# Fitting a helical minibinder to a RICIN domain

The site on this RICIN domain-containing protein from Nonomuraea mixes tryptophans and aliphatic side chains with charges of both signs. A binder must cover the greasy surfaces while compensating any polar groups it takes away from water.

Target sequence: MLTATAPSASAAPAIPDSFTIRPKAATSLCVKAPAHPASGSGEANGSVVLLEFCGSSWMPTTKTWTANRVSGTTDLYRIRRQWTNLCLEIGGWANHDAATALTWTCHSGANQTWRLRWDGGGWWEFRNEASLRCLDVRVHRAWTSLNQWGCHGGGEQQWVLIAA

Starting minibinder, 88 residues: MEKKFEKIIEEFFKAYDKGDEKKMTELLFNSKIDPIDFMEFFSDNLTYLWSEYKNKKKLSLDQIEKRADIQEKAVDIYYKYVEEKKKK

Structure prediction before any mutation:
């Protein structure tokens, strides 16, 4: 009855040094934290995270992220918008479904700490350590806001990281 | 760049307040601004622009909910128009 074991398809790939975050089912769309030019700084707290066409030329640096691993862990990260001190978080310490994902000045709080888990189906789950809910987008359309939702592994919560 | 959007977005908010979806569609697609450029600027700046339109430093809960509704409606209008154009 011994057969060859399944391939190690479940092994997580290396997280790129810098990357775009895309829905697995809609890889032409990128997670973006807008740099609001009318705010004067362009890097203001509270930028609502949303999907945008990856090929759009409008402020393309707003779609590039880095993952900074939490020391002493294998799978906890802060997700930083590249070239900024702004990190992906769930606003207002919210612990309910549909709470808005946004960027805010990076800190060590659990609401900016994400457990990244690679699934055998070829995608990353981003679980918020404060709420234990998952990074979610309800529909794969450009300009749709990201949120958190109870983790269920559906396409709304399936992310791929593409080196940028 | 910001100034070319300001007038059109003010009219868009007025149309939203009136429930005038036909006018919202007209402003999105029949201006001289590329609809994708409009949606990118609109989406990036909506919270700030909505608070300026309401003349408030901090939006009430109702106004925050309307901000979300406005974004959803703009997205729906964009995709409805694009879907209709694909059928030609």
């Amino acid at each position: 009855m011994l057969t060859a074991t399944a391939p190690s398809a479940s092994a997580a790939p290396a997280i790129p040094d810098s990357f775009t975050i895309r829905p697995k089912a809609a890889t032409s769309l990128c997670v973006k934290a807008p740099a609001h030019p009318a705010s004067g700084s362009g890097e203001a707290n509270g930028s609502v995270v949303l999907l945008e066409f990856c090929g759009s030329s409008w402020m393309p640096t707003t779609k590039t992220w880095t993952a900074n691993r939490v020391s002493g862990t294998t799978d906890l990260y802060r997700i930083r918008r590249q070239w900024t001190n702004l990190c992906l978080e769930i606003g207002g310490w919210a612990n309910h479904d549909a709470a808005t994902a946004l960027t805010w000045t990076c800190h060590s709080g659990a609401n900016q700490t994400w457990r990244l888990r690679w699934d055998g189906g070829g995608w990353w789950e981003f679980r918020n350590e404060a709420s234990l809910r998952c990074l979610d987008v309800r529909v794969h359309r450009a300009w749709t806001s990201l949120n958190q939702w109870g983790c269920h592994g559906g396409g709304e919560q399936q992310w791929v990281l593409i080196a940028a | 760049m910001e100034k070319k959007f300001e007038k059109i977005i003010e009219e868009f908010f007025k149309a939203y307040d009136k429930g005038d979806e036909k006018k919202m569609t007209e402003l999105l697609f029949n201006s001289k601004i590329d609809p994708i450029d409009f949606m990118e600027f609109f989406s990036d700046n909506l919270t700030y622009l909505w608070s300026e339109y309401k003349n408030k430093k901090k939006l009430s809960l109702d106004q925050i909910e309307k901000r979300a509704d406005i974004q959803e409606k703009a997205v729906d209008i964009y995709y409805k128009y694009v879907e209709e154009k694909k059928k030609k």

All structures and binding outcomes here were computed, and none was measured in an experiment. Replacements always refer to the binder, and target residues are labelled as such.

## Trial 1: E40R+S43A

What E40R+S43A did to predicted binding was leave it about as it was, so the starting design stayed. In helix 3, arginine removed E40's like-charge pairing with target E52 and still lay against target W58 and W143, but lost the hydrogen bond to target S56. Position 43 shifted from target W143 to target L50. Gains and losses may have cancelled.

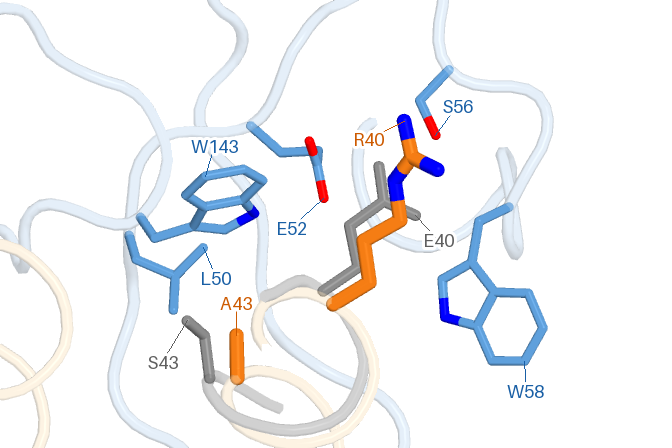
E40R+S43A beside target L50, E52, S56, W58 and W143, with old side chains gray, new ones orange and target residues blue. These views use one predicted model apiece and draw its polar contacts as dashes; only those that persist from model to model count as bonds in the text.

## Trial 2: F41L+Y79S

Once F41L+Y79S was made, the predicted interaction was severely undermined, and the pair was dropped. F41 had rested on target W58, while Y79, in helix 4, had covered target R141 and W143 and hydrogen-bonded to the backbone of target A142. The variant could not be placed reliably. Lost aromatic surface is a plausible cause, at either position.

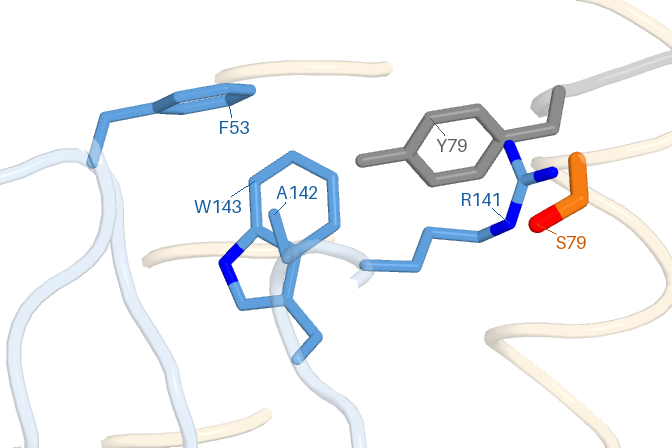
Y79S beside target F53, R141, A142 and W143.

## Trial 3: E2M+Y79N

E2M+Y79N made predicted binding far weaker than in the starting design, which remained in place. Again no dependable bound arrangement emerged. Because E2, in helix 1, had no lasting target contact, suspicion falls on position 79, where asparagine, like serine, probably could not substitute for a broad ring.

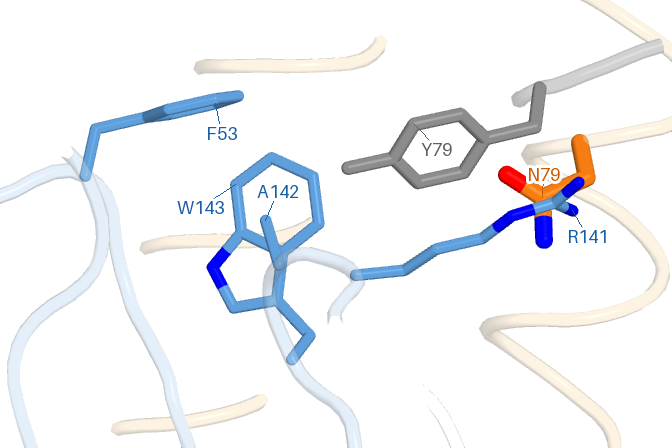
Y79N with target F53, R141, A142 and W143.

## Trial 4: Y16F+E40H

Y16F+E40H raised the binder's predicted affinity, giving a new best design so far. H40 kept the packing against target W58 and W143 and hydrogen-bonded to target E52, where glutamate had set one acid beside another. Position 16, in helix 1, engaged the target neither before nor after. Arginine had also removed the repulsion without a net gain, so histidine's hydrogen bond may have mattered, although it was not tested alone.

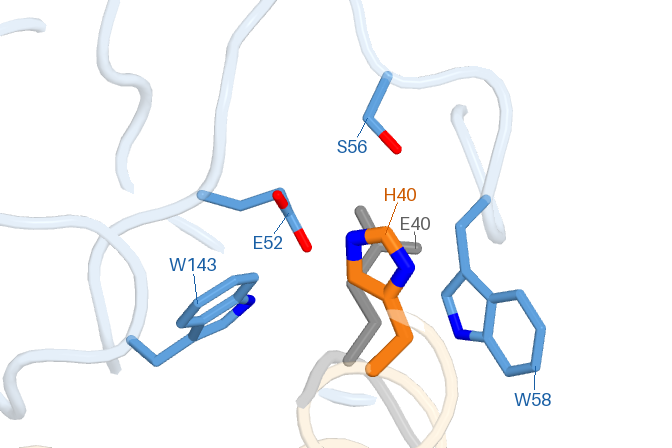
E40H among target E52, S56, W58 and W143.

## Trial 5: Y53E+R67I+E72D

In the Y53E+R67I+E72D variant, modelled binding was stronger than in the best design so far, and all three replacements were kept. In helix 4, I67 traded arginine's hydrogen bond to the backbone of target G46 for nonpolar packing against target V48. The shorter D72 retained a hydrogen bond to target S145 and also engaged that residue's backbone. E53, in helix 3, only grazed the target. The helix 4 changes look the likelier contributors.

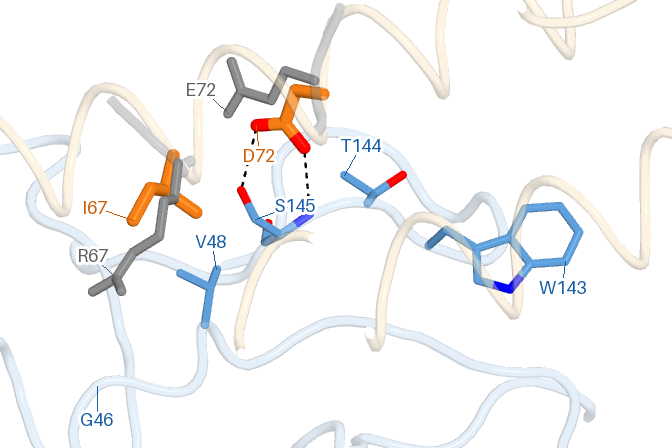
E72D and R67I with target G46, V48, W143, T144 and S145.

## Trial 6: I36E+K58Q

I36E+K58Q favored predicted binding and was carried forward. E36, in helix 3, lay against target W143 as isoleucine had, presumably through its methylene groups. In the loop, Q58 brushed target W104, whereas lysine had held no steady contact. Nearby, D44 gained contacts with target H36 and M59, while N45, T47 and Q71 lost others. These mixed shifts do not clearly explain the gain.

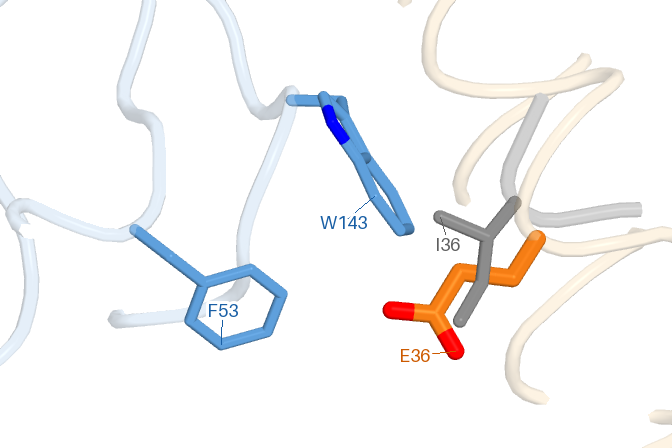
I36E next to target F53 and W143.

## Trial 7: D44R+A68L

What D44R+A68L did to computed binding was weaken it greatly, and it was discarded. D44, in helix 3, had formed a salt bridge with target K32. Arginine lost that pairing and settled against target P37 and M59. The bulkier L68, in helix 4, reached target V48 as well as T100, while D72 lost its hydrogen bonds to target S145. Charge reversal is a likely cause, though leucine may have contributed.

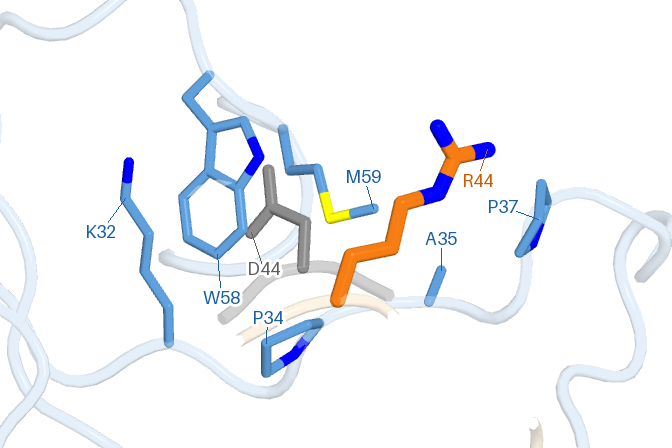
D44R amid target K32, P34, A35, P37, W58 and M59.

## Trial 8: W50Y+D69K

Once W50Y+D69K was made, the predicted interaction was strengthened, and this became the best design so far. Neither the smaller ring in helix 3 nor the reversed charge in helix 4 touched the target consistently, and nor had their predecessors. D44 lost a backbone hydrogen bond with target H36. The contacts leave this improvement unexplained.

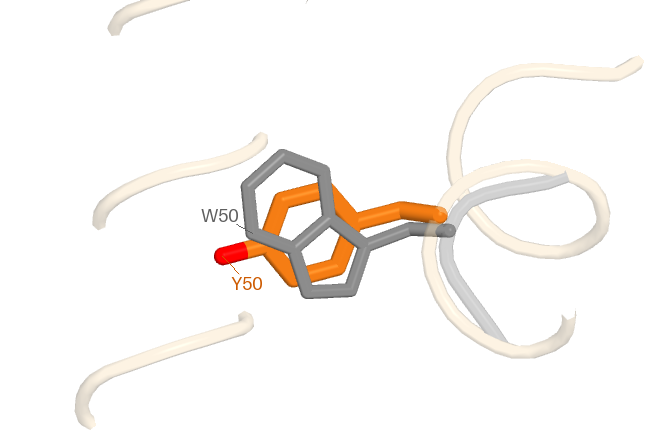
W50Y, with no target residue near enough to be drawn.

## Trial 9: T47L+L59P

T47L+L59P made modelled binding weaker and was not kept. Position 47, in helix 3, moved from target H36 to target G46 and S47, and the loop proline met target N45 where leucine had skimmed target W104. S43 came away from target W143, and D44 swapped target M59 for W58. A larger side chain or a stiffer loop may have displaced helix 3.

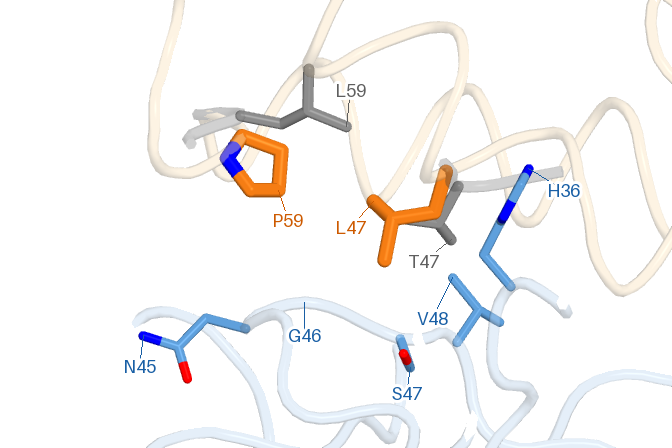
T47L+L59P near target H36, N45, G46, S47 and V48.

## Trial 10: D44S+L59M

D44S+L59M sharply lowered predicted affinity, leaving the best design so far unchanged. Short, neutral serine lost the salt bridge to target K32 and scarcely reached its surroundings, and T47 parted from target H36. M59 remained as marginal against target W104 as leucine, which points to the missing carboxylate as the main cost.

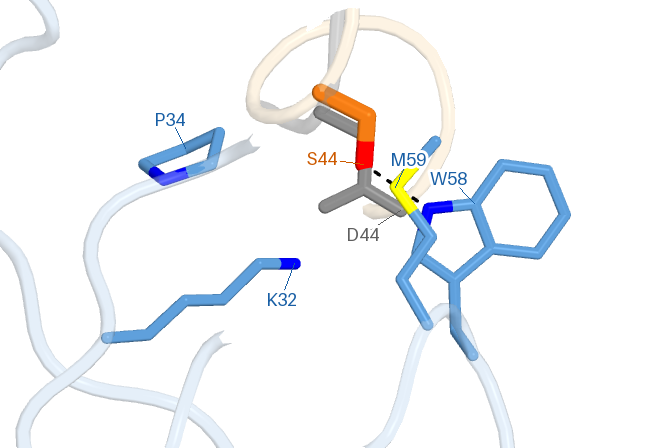
D44S with target K32, P34, W58 and M59.

## Trial 11: S43A+K80E

In the S43A+K80E variant, computed binding was about as strong as in the best design so far, which was retained. Alanine sat against target W143 just as serine had, suggesting that the hydroxyl added little. Position 80, in helix 4, made no persistent target contact with either charge.

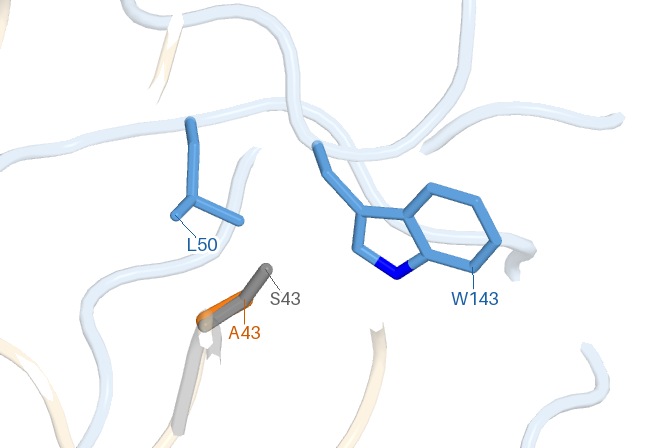
S43A beside target L50 and W143.

## Trial 12: T47L+L59P+V82M

T47L+L59P+V82M disfavored predicted binding and was set aside. L47 again left target H36 for target G46 and S47, while S43 lost target W143 and D44 lost target M59. P59 only skirted the surface, and position 82, in helix 4, stayed clear of it. The repeated loss implicates the shared pair without separating its members.

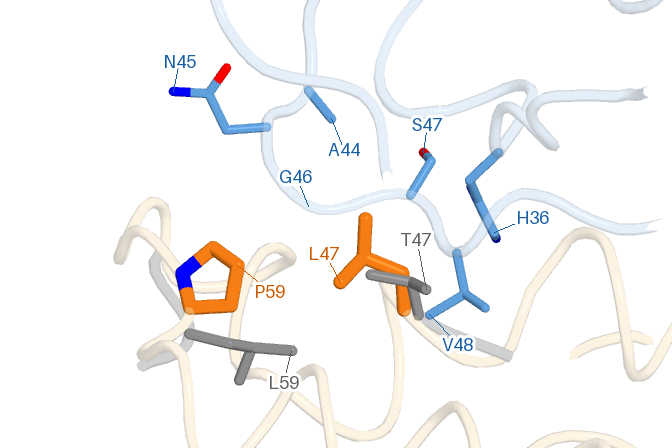
T47L+L59P with target H36, A44, N45, G46, S47 and V48.

## Trial 13: L28I+S43A

What L28I+S43A did to modelled binding was leave it essentially unchanged, and it was not adopted. Position 28, in helix 2, remained outside the interface, A43 preserved the contact with target W143, and D37 picked up target W58. Either small side chain again seemed acceptable at position 43.

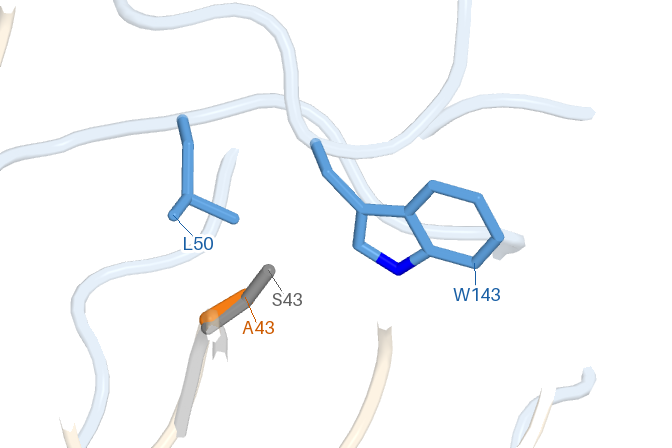
S43A with target L50 and W143.

## Trial 14: M39F+D44E

Once M39F+D44E was made, the predicted interaction was undermined, so neither replacement was kept. E44 preserved the charge but lost the salt bridge to target K32, lying against target P34 and W58 instead. F39, in helix 3, still contacted target W143, but H40 and S43 no longer did. Glutamate may have been too long, or phenylalanine may have crowded its neighbors off the tryptophan.

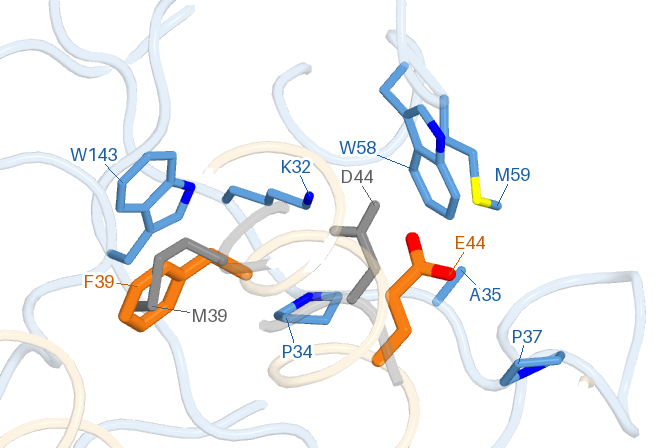
D44E and M39F with target residues including K32, P34, W58 and W143.

## Trial 15: Q71R+E83Y

Q71R+E83Y made predicted binding much weaker and was rejected. In helix 4, R71 kept glutamine's contacts with target L50 and the W143 backbone, adding hydrogen bonds to target S145 and the backbone of target V48 and V49. Y83 lost glutamate's salt bridge to target R141, although D76 formed one instead, and A68 left target T100. Burying arginine's charge may have cost more than the new bonds repaid, or E83 may have been hard to replace.

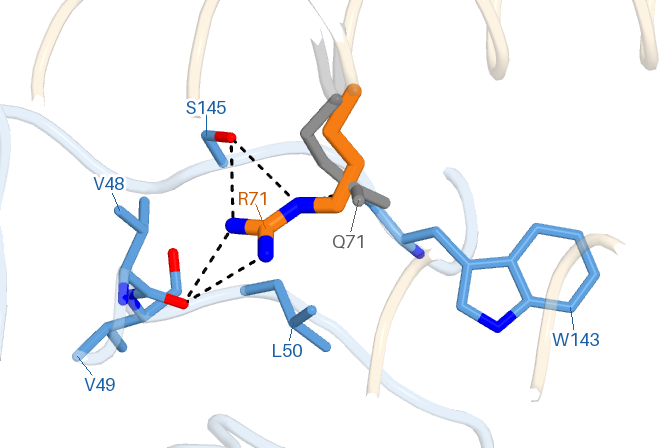
Q71R among target V48, V49, L50, W143 and S145.

## The final design and what this target wants

The overall best design came from trial 8 and carried Y16F+I36E+E40H+W50Y+Y53E+K58Q+R67I+D69K+E72D. It was predicted to bind far better than the start, with a confidently modelled interface.

Final sequence: MEKKFEKIIEEFFKAFDKGDEKKMTELLFNSKIDPEDFMHFFSDNLTYLYSEEKNKKQLSLDQIEKIAKIQDKAVDIYYKYVEEKKKK

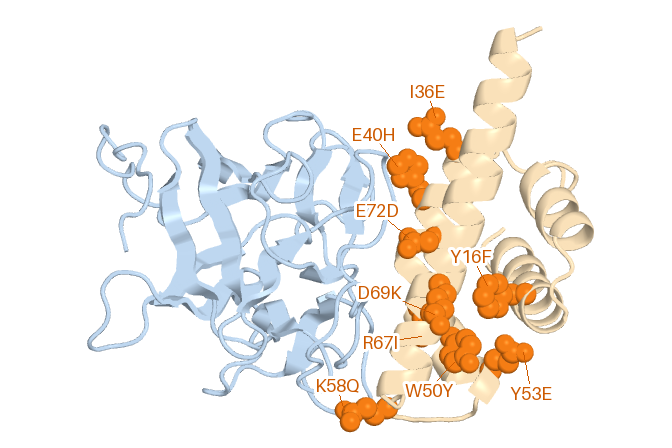
The whole final complex, with the target pale blue, the binder pale orange and side chains that differ from the start as orange spheres.

The predictions favor a binder whose helices 3 and 4 surround target W143, here through E36, M39, H40, V75, Y78, Y79 and a small serine or alanine at position 43. F41 covers target W58, and the nonpolar I64, I67 and A68 meet the patch around target V48, T100 and L102.

Around this packing, they favor polar groups of suitable reach: histidine at position 40 for target E52, aspartate at 44 for target K32, glutamine at 71 for the target W143 backbone, aspartate at 72 for target S145, and glutamate at 83 for target R141.

They argue most consistently against replacing D44, shrinking Y79 to a small polar residue, or combining T47L with L59P, and Q71R+E83Y warns that extra hydrogen bonds need not improve predicted affinity. Because replacements always came in groups, each single-position preference remains an inference.